# Side-chain variation at the interface of a nanobody and a DUF433 protein

The target was a DUF433 domain-containing protein from Haliscomenobacter.

Target sequence: MSTAALSIDNRIVTDQGILGGQPHIAQRRIRVKDIVQWYDLLKMDADEIAAAYDLELADIFAALAYYYHYRVALQEVWEKEELLVEELRKDMPSKIKRVVDGAN

Starting nanobody, numbered sequentially along the chain: EVQLLESGGGEVQPGGSLRLSCAASGFTVSDYLMSWYRQAPGKQREWVSHIEESGSTAYAESVKGRFTISRDNAKNTLYLQMSSLRAEDTAVYYCARILLFGLRGLDVWGQGTLVTVKP

A model of the two together, with the target as the first chain:
């Protein structure tokens, strides 16, 4: 009956009004974006993520599979979000700090 | 420019304590996910702990209950309080600012501070 061949047991869902509609772990407030950040950027092992956030390994690998399937679109959205936030930060009072280059 | 400066490393006996500091300049630490990593000689760098913008923290299983990450926004400084230190904690410790779009390599790292726990 299901057409969700890319979603293992419906572990990854989107819900109106939850986390801005971002894909997330079913019944949790943990986004696919969060899993990708911990696994790919921070280089946490899947077991470490599972223990730290009380998740099943299946949740983590489902989120990663979802991400790699939709990778280009998701990365574009998330990168635009980060660039917007960085632009807002540039409008704050002075950000100029000179790096002391002791190695030269 | 953005800079991270670690300090507080040193030599300590097993069971001892150290507090590592990471002074940041050029950005506000509370605006970013901040993390500690360590690298022992001949081994790959491994994640130790992080603190999110929200203040939420997480720890590697090997250090949980012994290490505490924190930040002081007034000093713009990240800390790692280490206790019950063991020989396997010997490593160079690095702090880092992590950016999501840094999947293209826009991480900012400090120079590292050496922690040695005598065998």
């Amino acid at each position: 009956m299901s057409t969700a061949a890319l979603s293992i047991d419906n572990r990854i869902v989107t819900d109106q009004g939850i986390l801005g509609g971002q894909p997330h772990i079913a019944q949790r407030r943990i986004r696919v974006k969060d899993i990708v950040q911990w696994y790919d950027l921070l280089k946490m092992d899947a077991d470490e993520i599972a223990a730290a956030y009380d998740l099943e390994l299946a949740d983590i690998f489902a989120a990663l599979a979802y991400y790699y399937h939709y990778r280009v679109a998701l990365q574009e959205v998330w990168e635009k979000e980060e660039l917007l936030v960085e632009e807002l930060r540039k409008d704050m009072p002075s950000k100029i700090k000179r790096v002391v280059d002791g190695a030269n | 420019e953005v800079q991270l400066l670690e300090s507080g490393g040193g030599e300590v006996q097993p069971g001892g304590s150290l507090r590592l500091s990471c002074a940041a300049s050029g950005f506000t630490v509370s605006d970013y996910l901040m993390s500690w990593y360590r690298q022992a000689p001949g081994k790959q760098r491994e994640w130790v702990s992080h603190i999110e913008e929200s203040g939420s923290t997480a720890y590697a299983e090997s250090v949980k209950g012994r290490f505490t990450i924190s930040r002081d926004n007034a000093k713009n400084t990240l800390y790692l309080q280490m206790s019950s230190l063991r020989a396997e904690d010997t490593a160079v410790y690095y702090c880092a600012r992590i950016l999501l779009f840094g999947l293209r390599g826009l991480d900012v790292w400090g120079q590292g501070t050496l922690v040695t726990v005598k065998p």

All structures and binding effects described here were computed rather than measured, and would need confirmation by experiment.

## The CDRs against target L42, Y53 and E82

The first step made the mutation H50I in CDR2 of the binder, following which predicted binding to the target was reduced. H50 had rested against target L42 and formed a hydrogen bond with target Y53. The variant could not be placed reliably on the target, but isoleucine lacks the ring nitrogens of histidine, so loss of that hydrogen bond was a plausible cause. The starting design remained the running best.

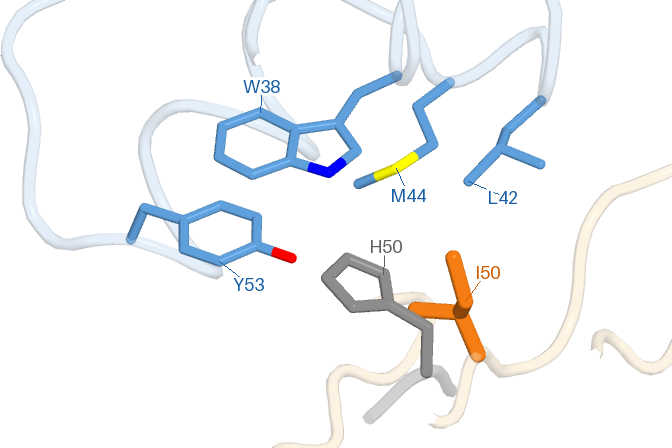
Binder mutation H50I, with the old side chain in gray, the new one in orange and target W38, L42, M44 and Y53 in blue. These views use one predicted model apiece and draw its polar contacts as dashes; only those that persist from model to model count as bonds in the text.

According to the prediction, L33D in CDR1 made the binder worse at holding the target. The leucine had lain against target Q37 and L42, whereas no dependable complex emerged with aspartate. A carboxylate is costly to strip of water and probably suited the nonpolar side chain of target L42 poorly. The mutation was dropped.

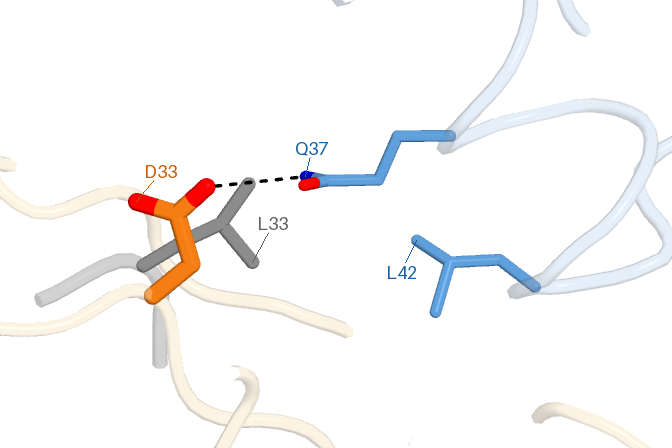
Binder mutation L33D beside target Q37 and L42.

The F101K variant, altered in CDR3, showed reduced binding in the model and was also set aside. F101 had only grazed target E79 and E82. Although a lysine might have been expected to complement these acidic residues, the variant had no well-defined binding mode, which suggested that an aromatic ring was worth more here than a positive charge.

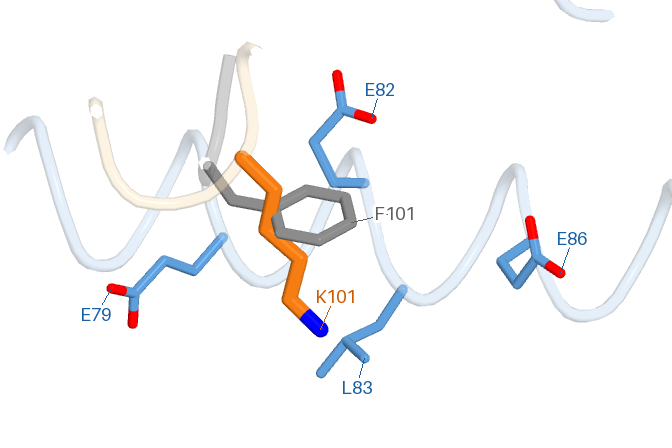
Binder mutation F101K with target E79, E82, L83 and E86.

As a result of H50N in CDR2, computed affinity toward the target fell. Asparagine can form hydrogen bonds, but it is smaller than histidine and may have been unable to reach target Y53 while also covering target L42. No trustworthy structure was available to check this. With both a nonpolar and a polar replacement disfavored, H50 was retained.

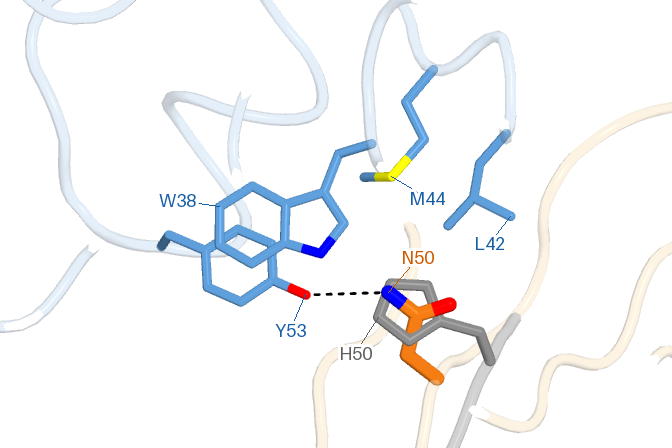
Binder mutation H50N among target W38, L42, M44 and Y53.

## CDR1 and CDR2 near target R89

Following Y32M in CDR1, predicted binding was essentially unaltered. The tyrosine had formed hydrogen bonds with target E86 and R89 and had leaned on the arginine, while methionine made no persistent contact. These interactions apparently contributed little overall, perhaps because water could satisfy the same polar groups. The running best did not change.

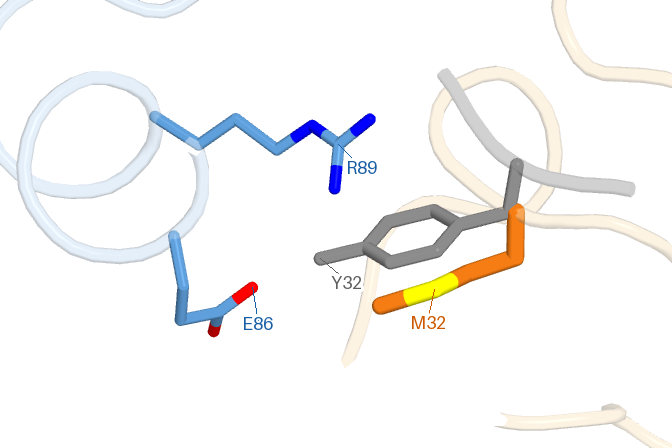
Binder mutation Y32M near target E86 and R89.

The next mutation, E53I in CDR2, was predicted to make the binder better at holding the target. The glutamate had lacked a stable partner, and isoleucine only brushed target R89. Other contacts appeared farther away, where binder H50 met target M44, binder F101 met target L41 and binder L103 met target E86. The benefit may therefore have come from a change in how the whole binder was seated. This variant became the running best.

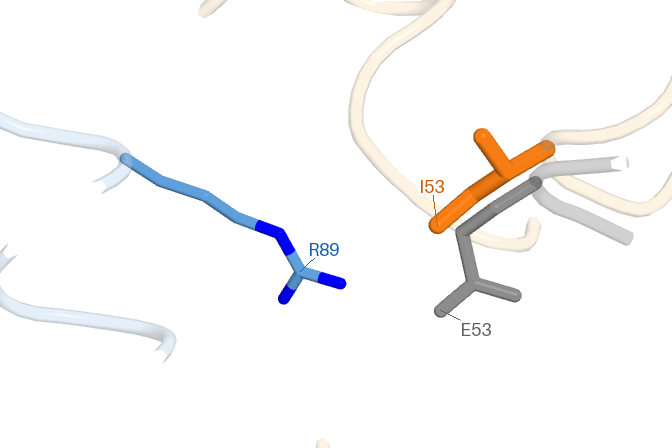
Binder mutation E53I near target R89.

## CDR3 and CDR1 around target Q37, L41 and L42

The L100G variant, changed in CDR3, showed improved binding in the prediction. Leucine had pressed against target Q37 and E82, whereas glycine made only glancing contact with target L41 and E82. In the resulting design, the neighboring binder residue F101 lay against target K33, V36, Q37, L41 and W78. Removing the side chain may have given the loop the room or flexibility to settle that ring. L100G was carried forward with E53I.

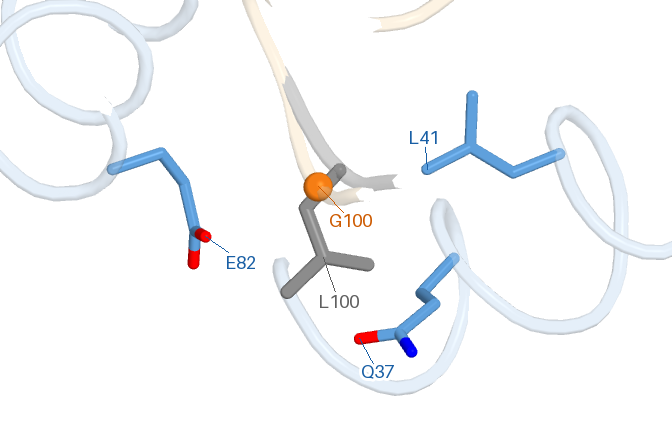
Binder mutation L100G with target Q37, L41 and E82.

When Y32G in CDR1 and F101E in CDR3 were made together, much of the predicted affinity was lost. Y32 had contacted target E86 and R89, with a hydrogen bond to the former, and F101 had occupied the patch around target V36, L41 and W78. The new complex was too uncertain to interpret. Placing a charge on that largely nonpolar patch was a likely cost, although glycine could also have loosened CDR1. Neither mutation was kept.

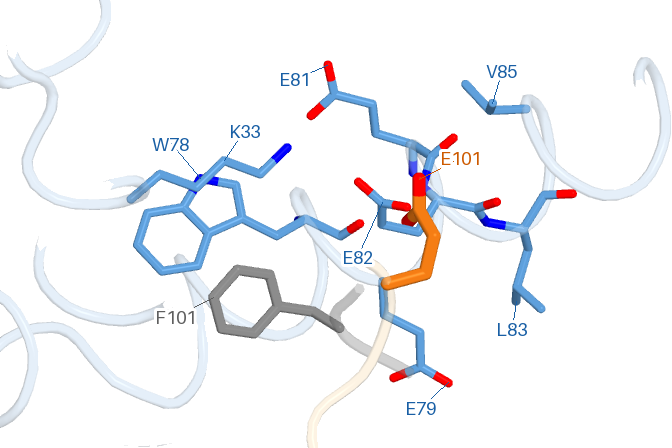
Binder mutation F101E, with the variant superimposed on the earlier design's pose beside target K33, W78, E79, E81, E82, L83 and V85.

Following L33I in CDR1 and G100I in CDR3, modelled binding was greatly reduced, and the pair was discarded. L33 had rested on target L42, and G100 had lightly touched target L41 and E82. The variant found no convincing position on the target. A branched residue at binder position 100 may have reversed the benefit of glycine, but its effect could not be separated from that of L33I.

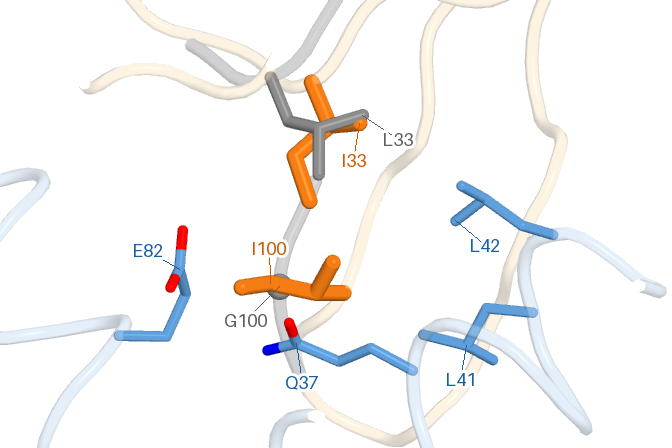
Binder mutations L33I and G100I with target Q37, L41, L42 and E82.

According to the prediction, L33T in CDR1 combined with L99P in CDR3 gave the binder a better hold on the target. Their own partners stayed the same, as T33 still met target L42 and P99 still skimmed target L41. Elsewhere, the backbones of binder F101 and G102 gained hydrogen bonds to target E82, and binder D31 formed a salt bridge with target R89, while binder Y32 released target E86 and R89. Proline may have steadied the loop and the smaller threonine may have eased its approach, but neither was tested alone. Both entered the running best.

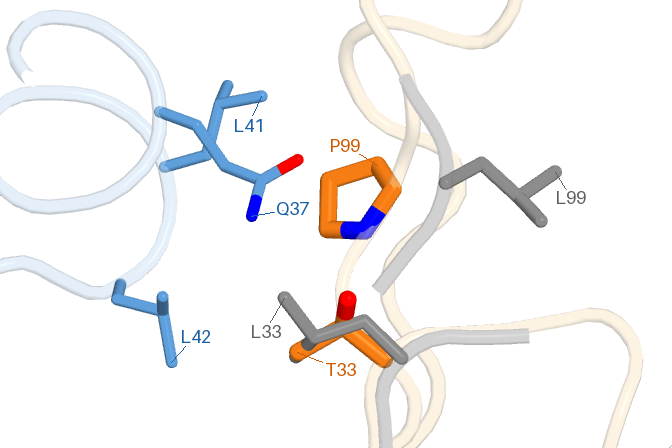
Binder mutations L33T and L99P with target Q37, L41 and L42.

## CDR2 and CDR3 around target W38 and W78

The variant carrying E52L in CDR2 and F101H in CDR3 showed far weaker predicted binding and was not retained. E52 had accepted a hydrogen bond from target W38, which a leucine side chain cannot do. F101 had nestled among target K33, V36, Q37, L41, W78 and E82. With no reliable model of the new complex, either substitution or both could have been responsible.

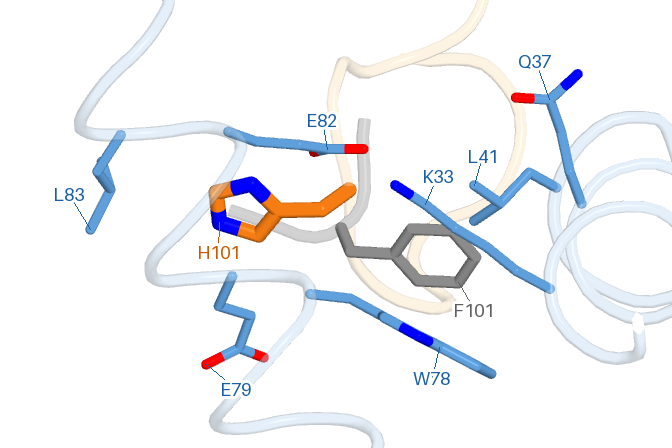
Binder mutation F101H, with the double variant overlaid on the earlier design's pose beside target K33, Q37, L41, W78, E79, E82 and L83.

As a result of F101H alone, computed affinity again dropped sharply. Of the phenylalanine's partners, histidine kept only target K33, and the backbone hydrogen bond to target E82 disappeared. An aromatic ring was thus not sufficient in itself, and the site appeared to need the larger, less polar surface of phenylalanine. F101 stayed in the running best.

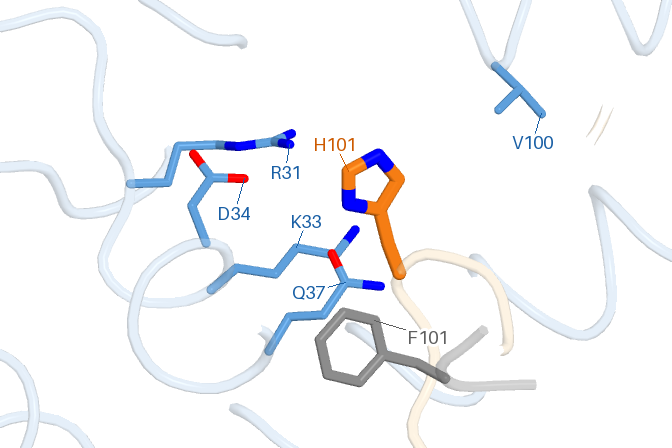
Binder mutation F101H, with the earlier binder overlaid on the new pose beside target R31, K33, D34, Q37 and V100.

Following E52W in CDR2, predicted binding was severely reduced. The mutation removed the carboxylate that had bonded to target W38, and the variant's orientation on the target was left unresolved. The lost acceptor, the bulk of the new indole or both could have accounted for the result. The glutamate was kept.

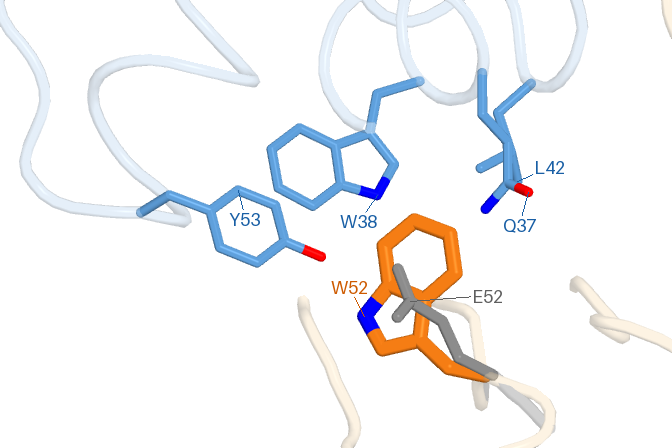
Binder mutation E52W, with the variant superimposed on the earlier design's pose beside target Q37, W38, L42 and Y53.

In the model, I53M in CDR2 left the binder about as good at holding the target as before. Methionine, like isoleucine, made only marginal contact with target R89, so the exact shape of a nonpolar side chain seemed to matter little here. The running best kept I53.

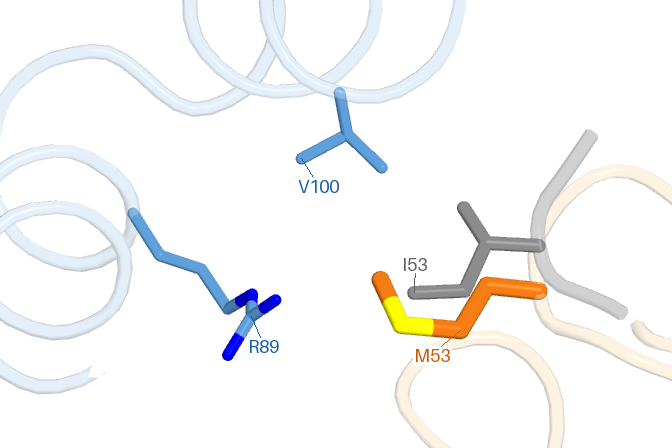
Binder mutation I53M near target R89 and V100.

The variant combining E52D in CDR2 with G100P in CDR3 showed greatly reduced binding in the prediction. The shorter aspartate no longer reached target W38. Proline lay against target E82, but that residue lost its hydrogen bonds to the backbones of binder F101 and G102, and F101 left target Q37. New contacts of binder Y37, F101 and L103 with target L42, Y67 and E82, respectively, apparently did not compensate. Both loops had lost hydrogen bonds, so neither mutation could be singled out, and both were rejected.

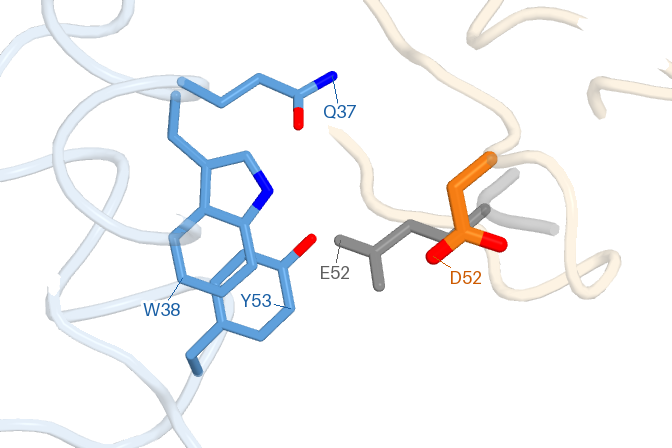
Binder mutation E52D with target Q37, W38 and Y53.

## CDR3 and CDR1 around target E82 and Q37

As a result of G102F in CDR3, predicted affinity was neither appreciably gained nor lost. Phenylalanine preserved the backbone hydrogen bond to target E82 and added packing against target E79, E82 and L83, while binder H50 settled against target Y53. The contacts did not explain why this extra packing brought no advantage. G102 remained in the running best.

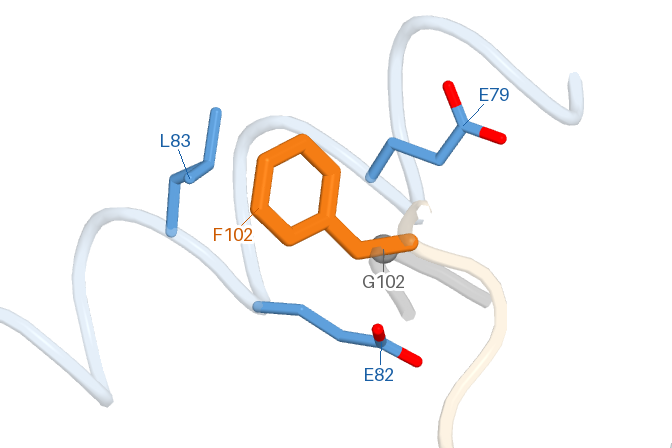
Binder mutation G102F with target E79, E82 and L83.

Following Y32A in CDR1 and G100E in CDR3, computed binding was much reduced. Binder position 32 had no lasting contact before or after, and E100 only grazed target Q37 and L41. Binder Y37 gained packing against target L42, but binder D31 lost its salt bridge to target R89, and binder F101 lost both its contact with target Q37 and its backbone bond to target E82. The glutamate may have crowded the loop or repelled that acidic residue, although an indirect effect of alanine on CDR1 was also possible. The pair was not carried forward.

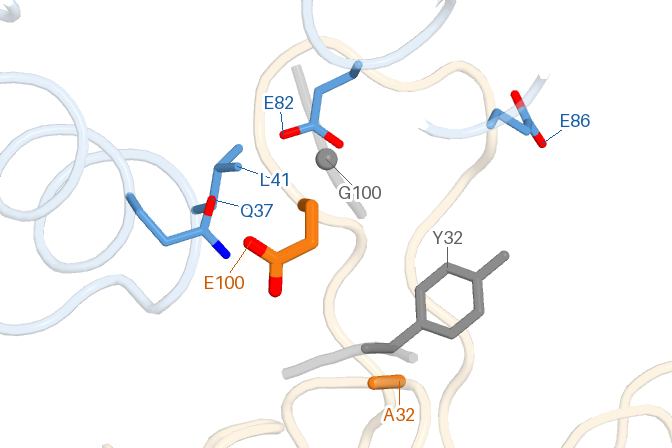
Binder mutations Y32A and G100E with target Q37, L41, E82 and E86.

According to the prediction, T33Y in CDR1 made the binder worse at holding the target. Tyrosine kept the contact with target L42 and added one with target Q37. However, the hydrogen bond between binder E52 and target W38 was lost, as were those from the backbones of binder F101 and G102 to target E82. The large ring probably displaced the adjacent loops, and threonine was retained.

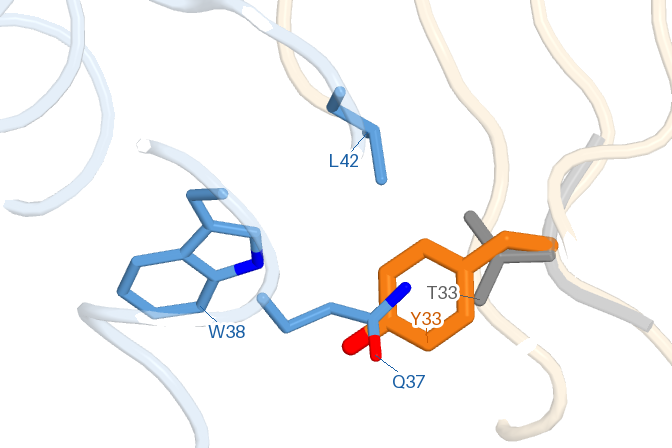
Binder mutation T33Y with target Q37, W38 and L42.

## The interface as a whole

The best design overall carried L33T, E53I, L99P and L100G. Its predicted binding was far better than that of the starting nanobody, and its interface was modelled with moderate confidence.

Final sequence: EVQLLESGGGEVQPGGSLRLSCAASGFTVSDYTMSWYRQAPGKQREWVSHIEISGSTAYAESVKGRFTISRDNAKNTLYLQMSSLRAEDTAVYYCARIPGFGLRGLDVWGQGTLVTVKP

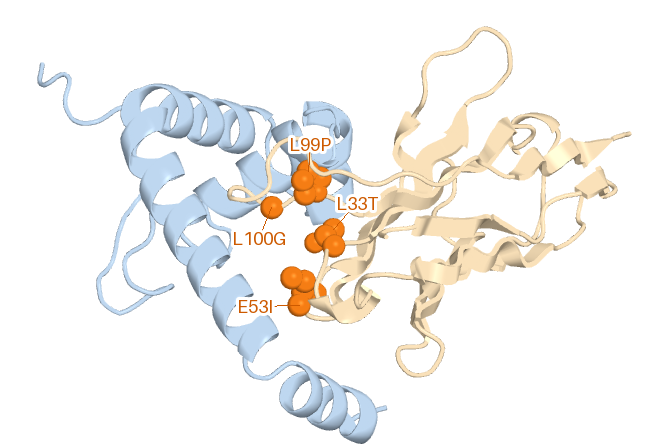
The final complex, with the target in pale blue, the binder in pale orange and the side chains that differ from the start as orange spheres.

On this mostly helical site, the predictions favored a binder that combined nonpolar packing with well-placed hydrogen bonds. In CDR3, this meant phenylalanine at position 101, lying against target K33, V36, Q37, L41 and W78, with the backbone at positions 101 and 102 bonded to target E82. Glycine was preferred at binder position 100, and proline at 99 was favored jointly with threonine at 33. In CDR2, the preferred residues were histidine at 50, which covered target L42 and M44 while bonding to target Y53, and glutamate at 52, which was long enough to reach target W38. Isoleucine and methionine served about equally at binder position 53.

Several supporting residues were never varied, so their importance remained untested. Binder I98 lay against target L41 and L42, and binder D31 paired with target R89. In the binder's framework, Y37 bonded to the backbone of target L42, W47 covered target M44 and E48, A58 met target Y53, and E61 met target A51.

The predictions disfavored charged or more polar replacements for binder F101, the tested substitutions of H50, tryptophan at 52, and aspartate or tyrosine at 33. They also argued against leucine or aspartate at 52 and against isoleucine, proline or glutamate at 100, although that evidence came only from paired mutations. Additional contact was not in itself rewarded: a larger side chain was tolerated at binder position 102, where the existing hydrogen bonds survived, but was disfavored at position 33, where its arrival cost the bonds to target W38 and E82.